# Designing a minibinder for a Chlamydiia azoreductase

The target is an FMN-dependent NADPH-azoreductase from Chlamydiia.

Target sequence: MKIMGISGSLRAHSKTSLVLKIALEKTKNWGGIPQLIELRHLNLPFCQGEKEYENYPDVAALRKSFKTADGIILATPEYHGSISGALKNALDLLHENDMEGKVVALISVLGGEMSTNALQTMRMICRHLHAWVIPDQLAIPYSFQAFDAQGNLLDVDMEARIERLVQNFVKAIQKLR

Starting binder: GEPFDEPMYRHVKKNFTEGAEDGVIHDALNSDHPEIREMGKELKEKRKGMSRKERIFLTYKIMKKLPKYDPP

Modelled complex:
Amino acid sequence: MKIMGISGSLRAHSKTSLVLKIALEKTKNWGGIPQLIELRHLNLPFCQGEKEYENYPDVAALRKSFKTADGIILATPEYHGSISGALKNALDLLHENDMEGKVVALISVLGGEMSTNALQTMRMICRHLHAWVIPDQLAIPYSFQAFDAQGNLLDVDMEARIERLVQNFVKAIQKLR
Amino acid sequence: GEPFDEPMYRHVKKNFTEGAEDGVIHDALNSDHPEIREMGKELKEKRKGMSRKERIFLTYKIMKKLPKYDPP
Repeated sequence: MKIMGISGSLRAHSKTSLVLKIALEKTKNWGGIPQLIELRHLNLPFCQGEKEYENYPDVAALRKSFKTADGIILATPEYHGSISGALKNALDLLHENDMEGKVVALISVLGGEMSTNALQTMRMICRHLHAWVIPDQLAIPYSFQAFDAQGNLLDVDMEARIERLVQNFVKAIQKLR
Repeated sequence: GEPFDEPMYRHVKKNFTEGAEDGVIHDALNSDHPEIREMGKELKEKRKGMSRKERIFLTYKIMKKLPKYDPP
């Protein structure tokens, strides 16, 4: 099964992208074939409501990645109580059917204390795009103390929560497709 | 300058290990902000001469600044 993961961070050393990579790697244990999309590597215009963006081949490539995936993991930093602007713009560039029927898992990453605001925003967006967001979700607070210098999670309970999220995500894909 | 952030300090203290300290140092040294890089260098180079309490407080200062200049 094809698993597409997208990170809403534009930063080279992002905790959001790190958590997403950990989650995508775990999908391999459950039959997933992961594809990582980092928005910092794409040349995307700001959405203007157009159906096609001929001068931006990364828009068509992004849309195809969503449309061919069996499941999608959306990971975002929480910026000002919401998702990143980069992630919102990427989702705004999709055709209305590009996420239709896809199983989705949600991850948010915070520099400070726990919040689920970005997760709730992503659920609302996914509902409008006709996706199947699983009930399980993950927010990682205080993220700059969550990892060692090699990028390994320090908290075994958090590692287990990521594993459970991935397991529930893959089980949902199998049941709906 | 900024007011003491008790929830942040309590979290930093509760989760203070060598692995966590090394992770915070790594992030500070890779920060886009020169003041944060300076704090990371200070912690990395001088921690052997610091008490545990001093190391926790400097880690706390880094953790307060990182999200402002290097969002996760």

All structures and binding outcomes here are computer predictions, not measurements.

## Helix 2 and its neighbors

The first trial, H11F/G23H, gives a variant predicted to associate far less readily than the template (the best design so far, here the starting binder). No reliable pose emerges. In the template, H11 lies against target Y142 and hydrogen bonds to target Q145, a bond phenylalanine's side chain cannot make. G23 sits close to the target's F144 and F147 to A149, where histidine may not fit. Either swap could be responsible.

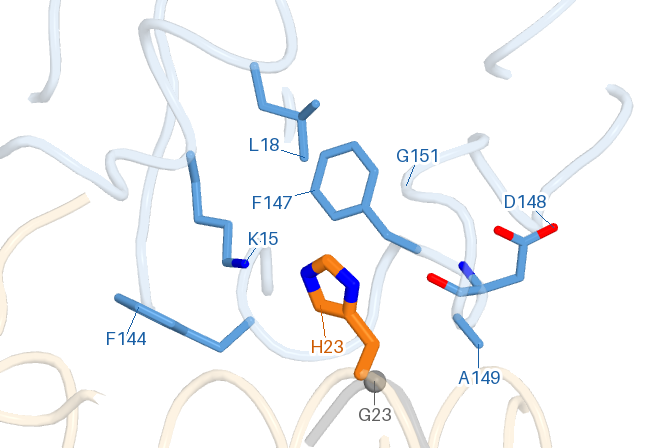
G23H near target F144, F147, D148 and A149, with the old side chain in gray, the new one in orange and target residues in blue. Here and below, any dashes link polar atoms that lie close in one sampled model; the text counts only contacts that most of the models share.

Predicted affinity after G19E/P67E stands above that of the template. On helix 2, E19 rests on target L154, which glycine only grazed. On helix 4, E67 gives up proline's contact with target F144, keeps target G111 and hydrogen bonds to the backbone of target G112. Glutamate also suits a helix better than glycine or proline, so either swap may help. Both enter the template.

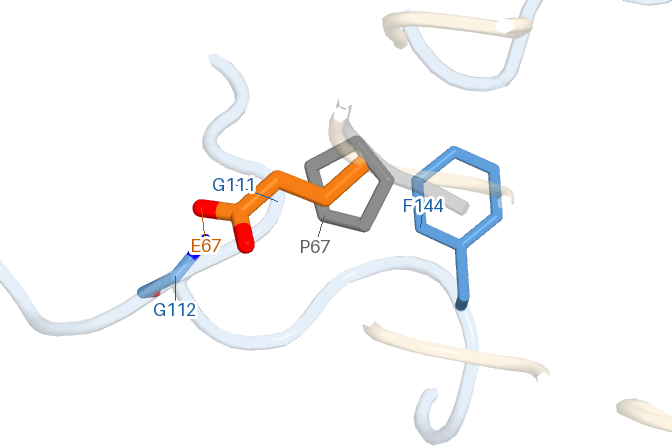
P67E beside target G111, G112 and F144.

Should N30H be adopted, the target is expected to be held about equally tightly. The new ring on helix 2 leans on target H13, which asparagine scarcely reached, but the added contact brings no evident gain. N30 stays.

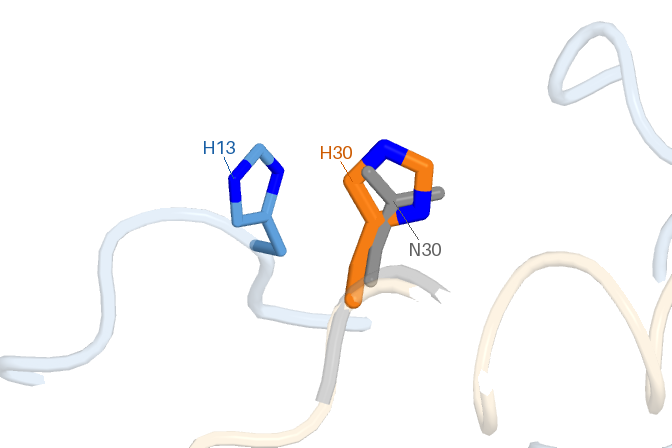
N30H beside target H13.

## The C-terminal residue and helix 1

Predicted binding after M8L/P72V is reduced. L8 on helix 1 meets target Y142 as methionine did. At the binder's tip, V72 keeps the backbone hydrogen bonds to target S14, K15 and T16, and trades target G111 for P77. Binder E67 loses its bond to target G112. Proline's rigidity may help seat the tail, though the two swaps cannot be separated.

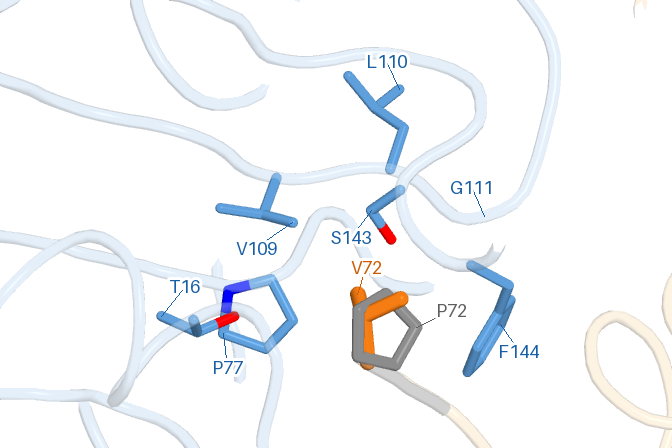
P72V among target T16, P77, V109, L110 and F144.

For G23V/P72A, the computed binding verdict is strongly unfavorable, and the complex has no dependable pose. Alanine offers less surface than proline to the target's V109, L110 and F144. Valine adds branched bulk where helix 2 passes close to the target, and crowding there would also fit the G23H result.

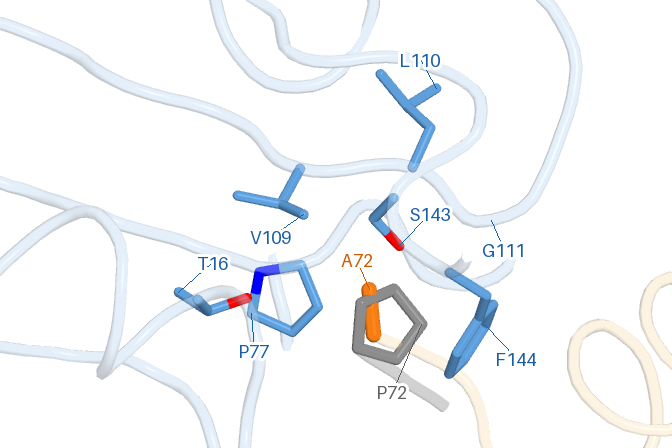
P72A among target T16, V109, L110 and F144.

The next trial, N15T/E19N, is predicted to impair binding. T15 on helix 1 gains a hydrogen bond to target Q145, but binder V12 loses its backbone bond to that same residue. The shorter N19 only skims target L154. One hydrogen bond has thus replaced another, while position 19 may lack the reach it had.

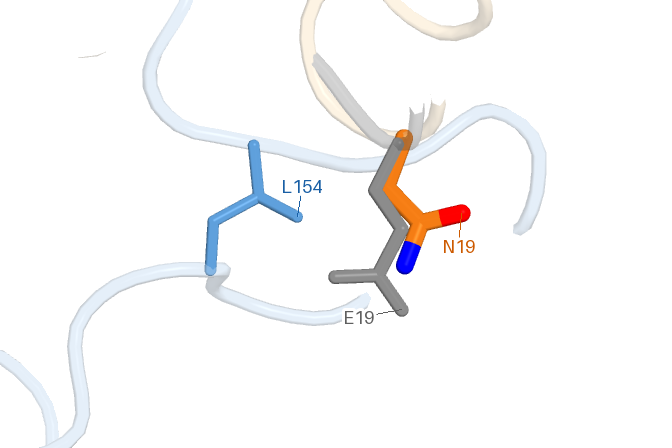
E19N beside target L154.

The M8I/V24A variant is predicted to associate less readily than the template. I8 still touches target Y142, and A24 on helix 2 is, like the valine, only marginally in contact. Binder H11 and V12 now pack against target Q145, but V12's backbone bond to it disappears. Branching at position 8 may shift helix 1, although V24A could equally contribute.

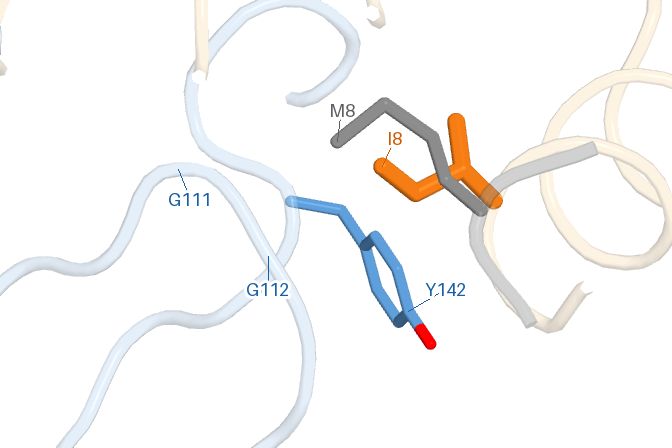
M8I near target G111, G112 and Y142.

## Facing the target's R11, H13 and K15

Computed affinity after D27S stands above that of the template. On helix 2, a salt bridge to target K15 becomes a hydrogen bond. Binder V24 regains contact with target Q145 and binder M63 packs on target Y142, while binder E67 loses its bond to target G112. A small, neutral side chain may let the helices settle better while still satisfying the lysine. This swap acts alone, so it earns the credit and joins the template.

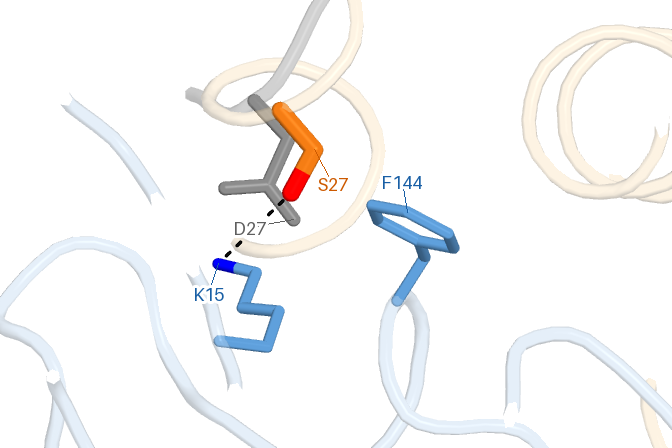
D27S beside target K15 and F144.

With N30Q/E67A, the target is expected to be held about as tightly as before. Q30 adds a hydrogen bond to target H13, while A67 keeps target G111 but no longer reaches G112. Either the effects cancel or neither matters much, which cautions against calling E67 essential. The template is unchanged.

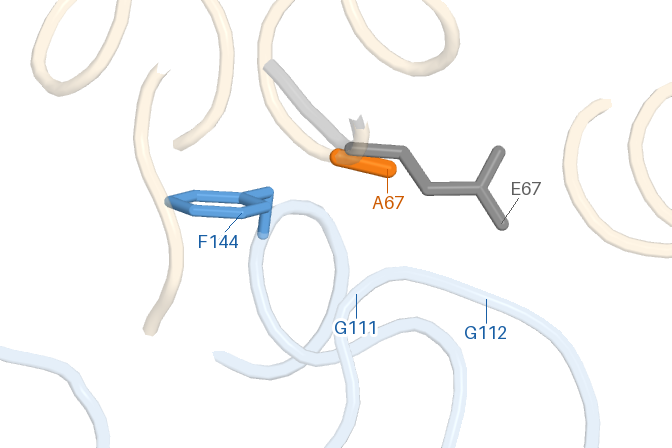
E67A near target G111, G112 and F144.

Modelled binding after A20S/D70E is improved. In the tail, E70 preserves the salt bridge to target R11 and also lies against target F144. S20 on helix 2 loosens alanine's contact with target Q145. Glutamate's extra methylene is the more visible explanation, adding packing without sacrificing charge, but the trial does not isolate it. Both swaps are carried forward.

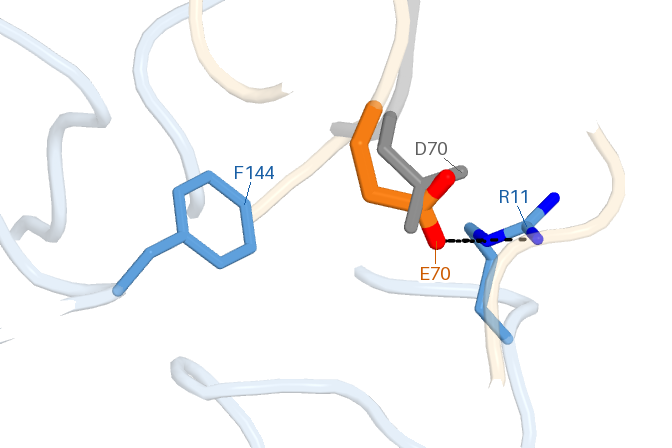
D70E with target R11 and F144.

## Helix 2 and the tail around target F144

The predicted verdict on G23K/P72M is strongly unfavorable, with no trustworthy pose. Methionine puts a long, flexible chain where compact proline nestled among target P77, V109, L110 and F144. Lysine is yet another larger residue at position 23. Every replacement of that glycine accompanies a lost pose, suggesting a tight space, though each comes with a second swap.

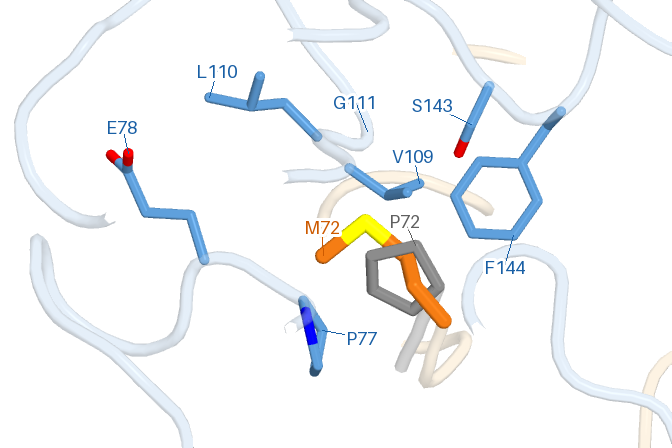
P72M among target P77, V109, L110 and F144.

D22A/S27K is predicted to impair binding severely. Position 22 only brushes target A149 before and after. K27 loses serine's hydrogen bond to target K15 and lies on target F144 instead. Binder N30 leaves target H13, and binder P72 loses its bond to target S14. A long, positive side chain beside the target's own lysine is the likelier cause.

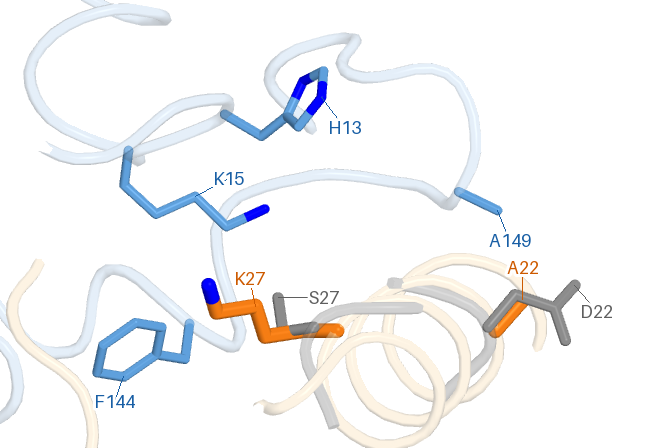
S27K and D22A with target H13, K15, F144 and A149.

The S20Q/E67I variant is predicted to associate far less readily than the template. Both residues find new packing, Q20 on target Q145 and L154, and I67 on target F144 in place of G112. However, binder M63, E70 and P72 lose their respective contacts with target Y142, F144 and P77. The added bulk or branching may displace neighbors that were already well seated.

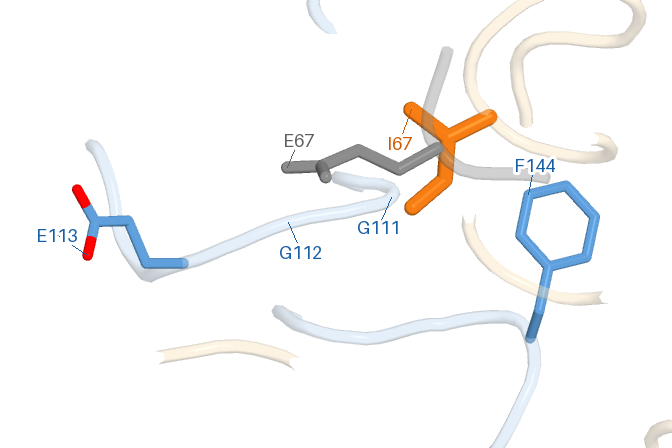
E67I near target G111, G112 and F144.

Predicted affinity after V24L/E70K falls far below that of the template. L24 moves from target Q145 to F144. K70 loses both the salt bridge to target R11 and the contact with F144, resting on target Y79 instead. The tail loosens too, as binder P71 leaves target R11 and binder P72 loses its bond to target S14. Repulsion between lysine and arginine is a plausible cause, though V24L may share the blame.

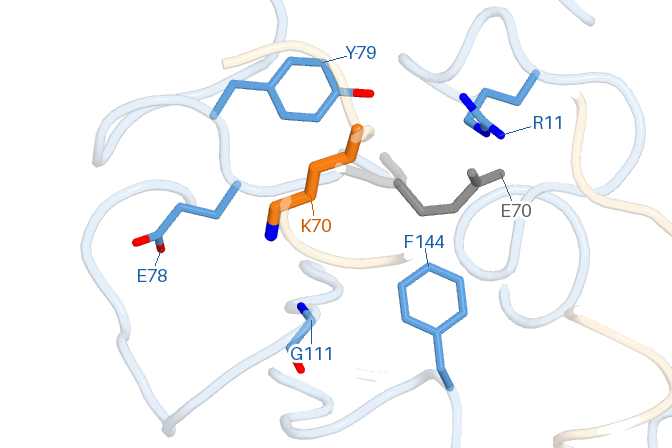
E70K near target R11, Y79 and F144.

## The rim at target A149, and helices 1 and 4

With H26D in place, the target should be held about equally tightly, by prediction. Aspartate on helix 2 touches target A149 just as histidine did, so this contact seems to need neither a ring nor a particular charge. H26 is retained.

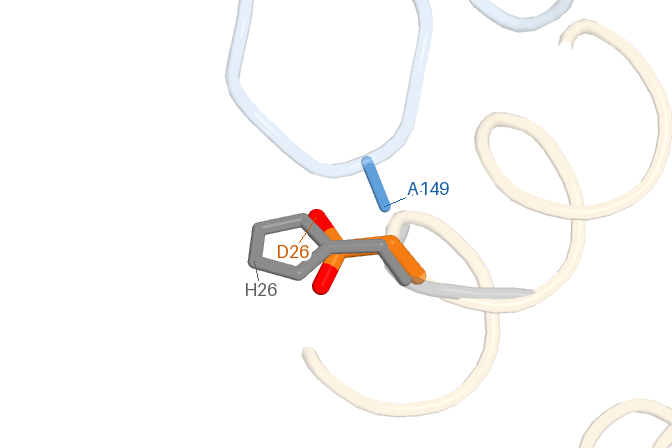
H26D beside target A149.

Computed binding after D22E is essentially unchanged. Both acids barely reach target A149, and the extra length finds no new partner. The template keeps D22.

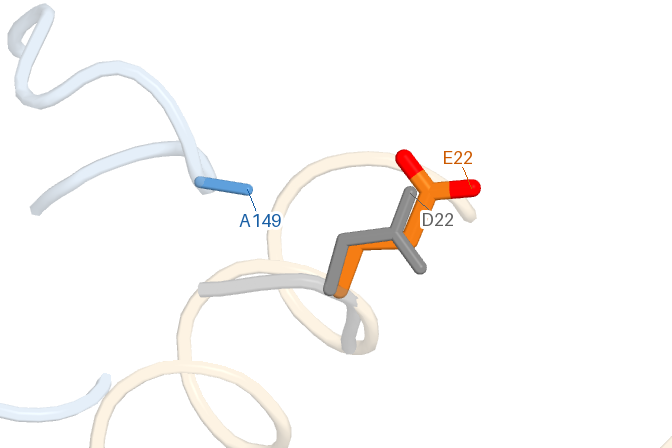
D22E near target A149.

For V12A/L66V, the predicted binding verdict is unfavorable. A12 keeps the backbone bond to target Q145, and V66 still meets target F144. Yet binder M63 loses F144, and binder E67 comes away from target G111 and G112. The shorter, branched valine may seat helix 4 less well, or alanine may weaken the binder's own packing.

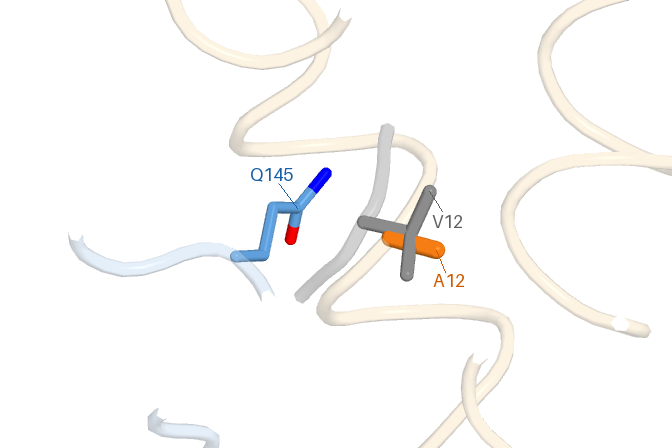
V12A beside target Q145.

D32N/L66F is predicted to leave binding about where it is. N32, in the loop after helix 2, gives up the salt bridge to target R11, while binder E70 keeps its own and now packs against that arginine too. F66 lies on target F144 as leucine did. The D32 bridge may be dispensable, or phenylalanine may offset its loss. Neither swap is kept.

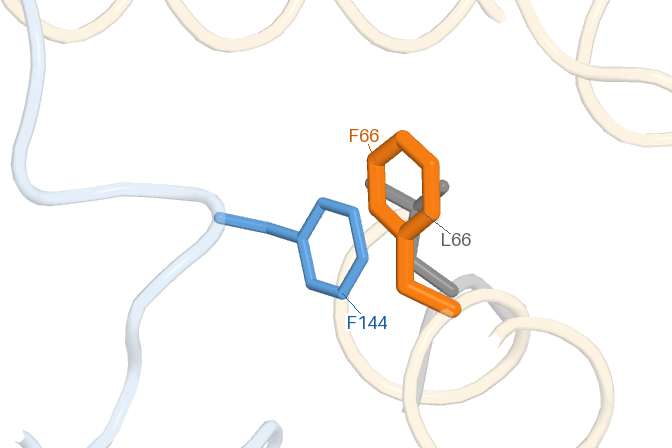
L66F beside target F144.

## The assembled interface

The best design carries G19E/A20S/D27S/P67E/D70E. It is predicted to bind far better than the starting binder, with a confidently modelled interface.

Final binder: GEPFDEPMYRHVKKNFTEESEDGVIHSALNSDHPEIREMGKELKEKRKGMSRKERIFLTYKIMKKLEKYEPP

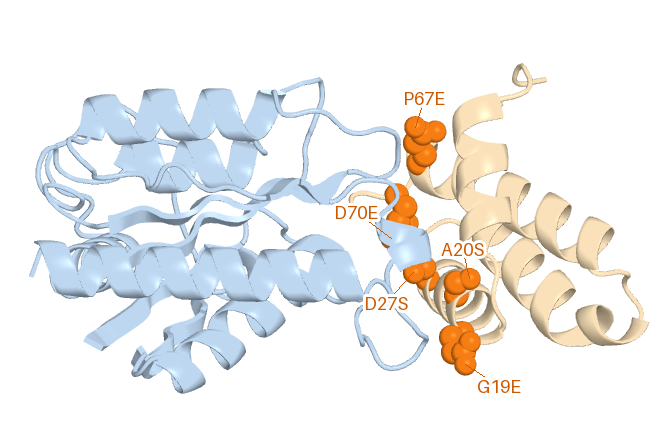
The whole final complex, with the target in pale blue, the binder in pale orange and side chains that differ from the start as orange spheres.

The predictions favor a binder that covers the target's Y142, F144 and Q145 while tucking its C-terminus against the target's S14 to T16. On helix 1, that means M8 and H11 against target Y142, with H11 and the V12 backbone hydrogen bonding to target Q145. On helix 4, it means sizable hydrophobic residues against target F144: M63, and leucine or perhaps phenylalanine at 66. Glutamate at 67 suits the target's G111 and G112, although alanine appears tolerable.

In the tail, the favored residues are an acid at 70, preferably glutamate, to pair with target R11, and prolines at 71 and 72, the last filling the hydrophobic pocket at target V109 and L110. On helix 2, they are glutamate at 19 to reach target L154, a small residue at 20, glycine at 23, valine at 24 and serine at 27 facing target K15. Binder positions 22, 26 and 30 accept some polar alternatives without predicted gain.

The predictions argue against any side chain at 23, positive charge at 27 or 70, and added bulk or branching at 20 and 67. These warnings come from paired swaps, so the blame on any single position remains an inference.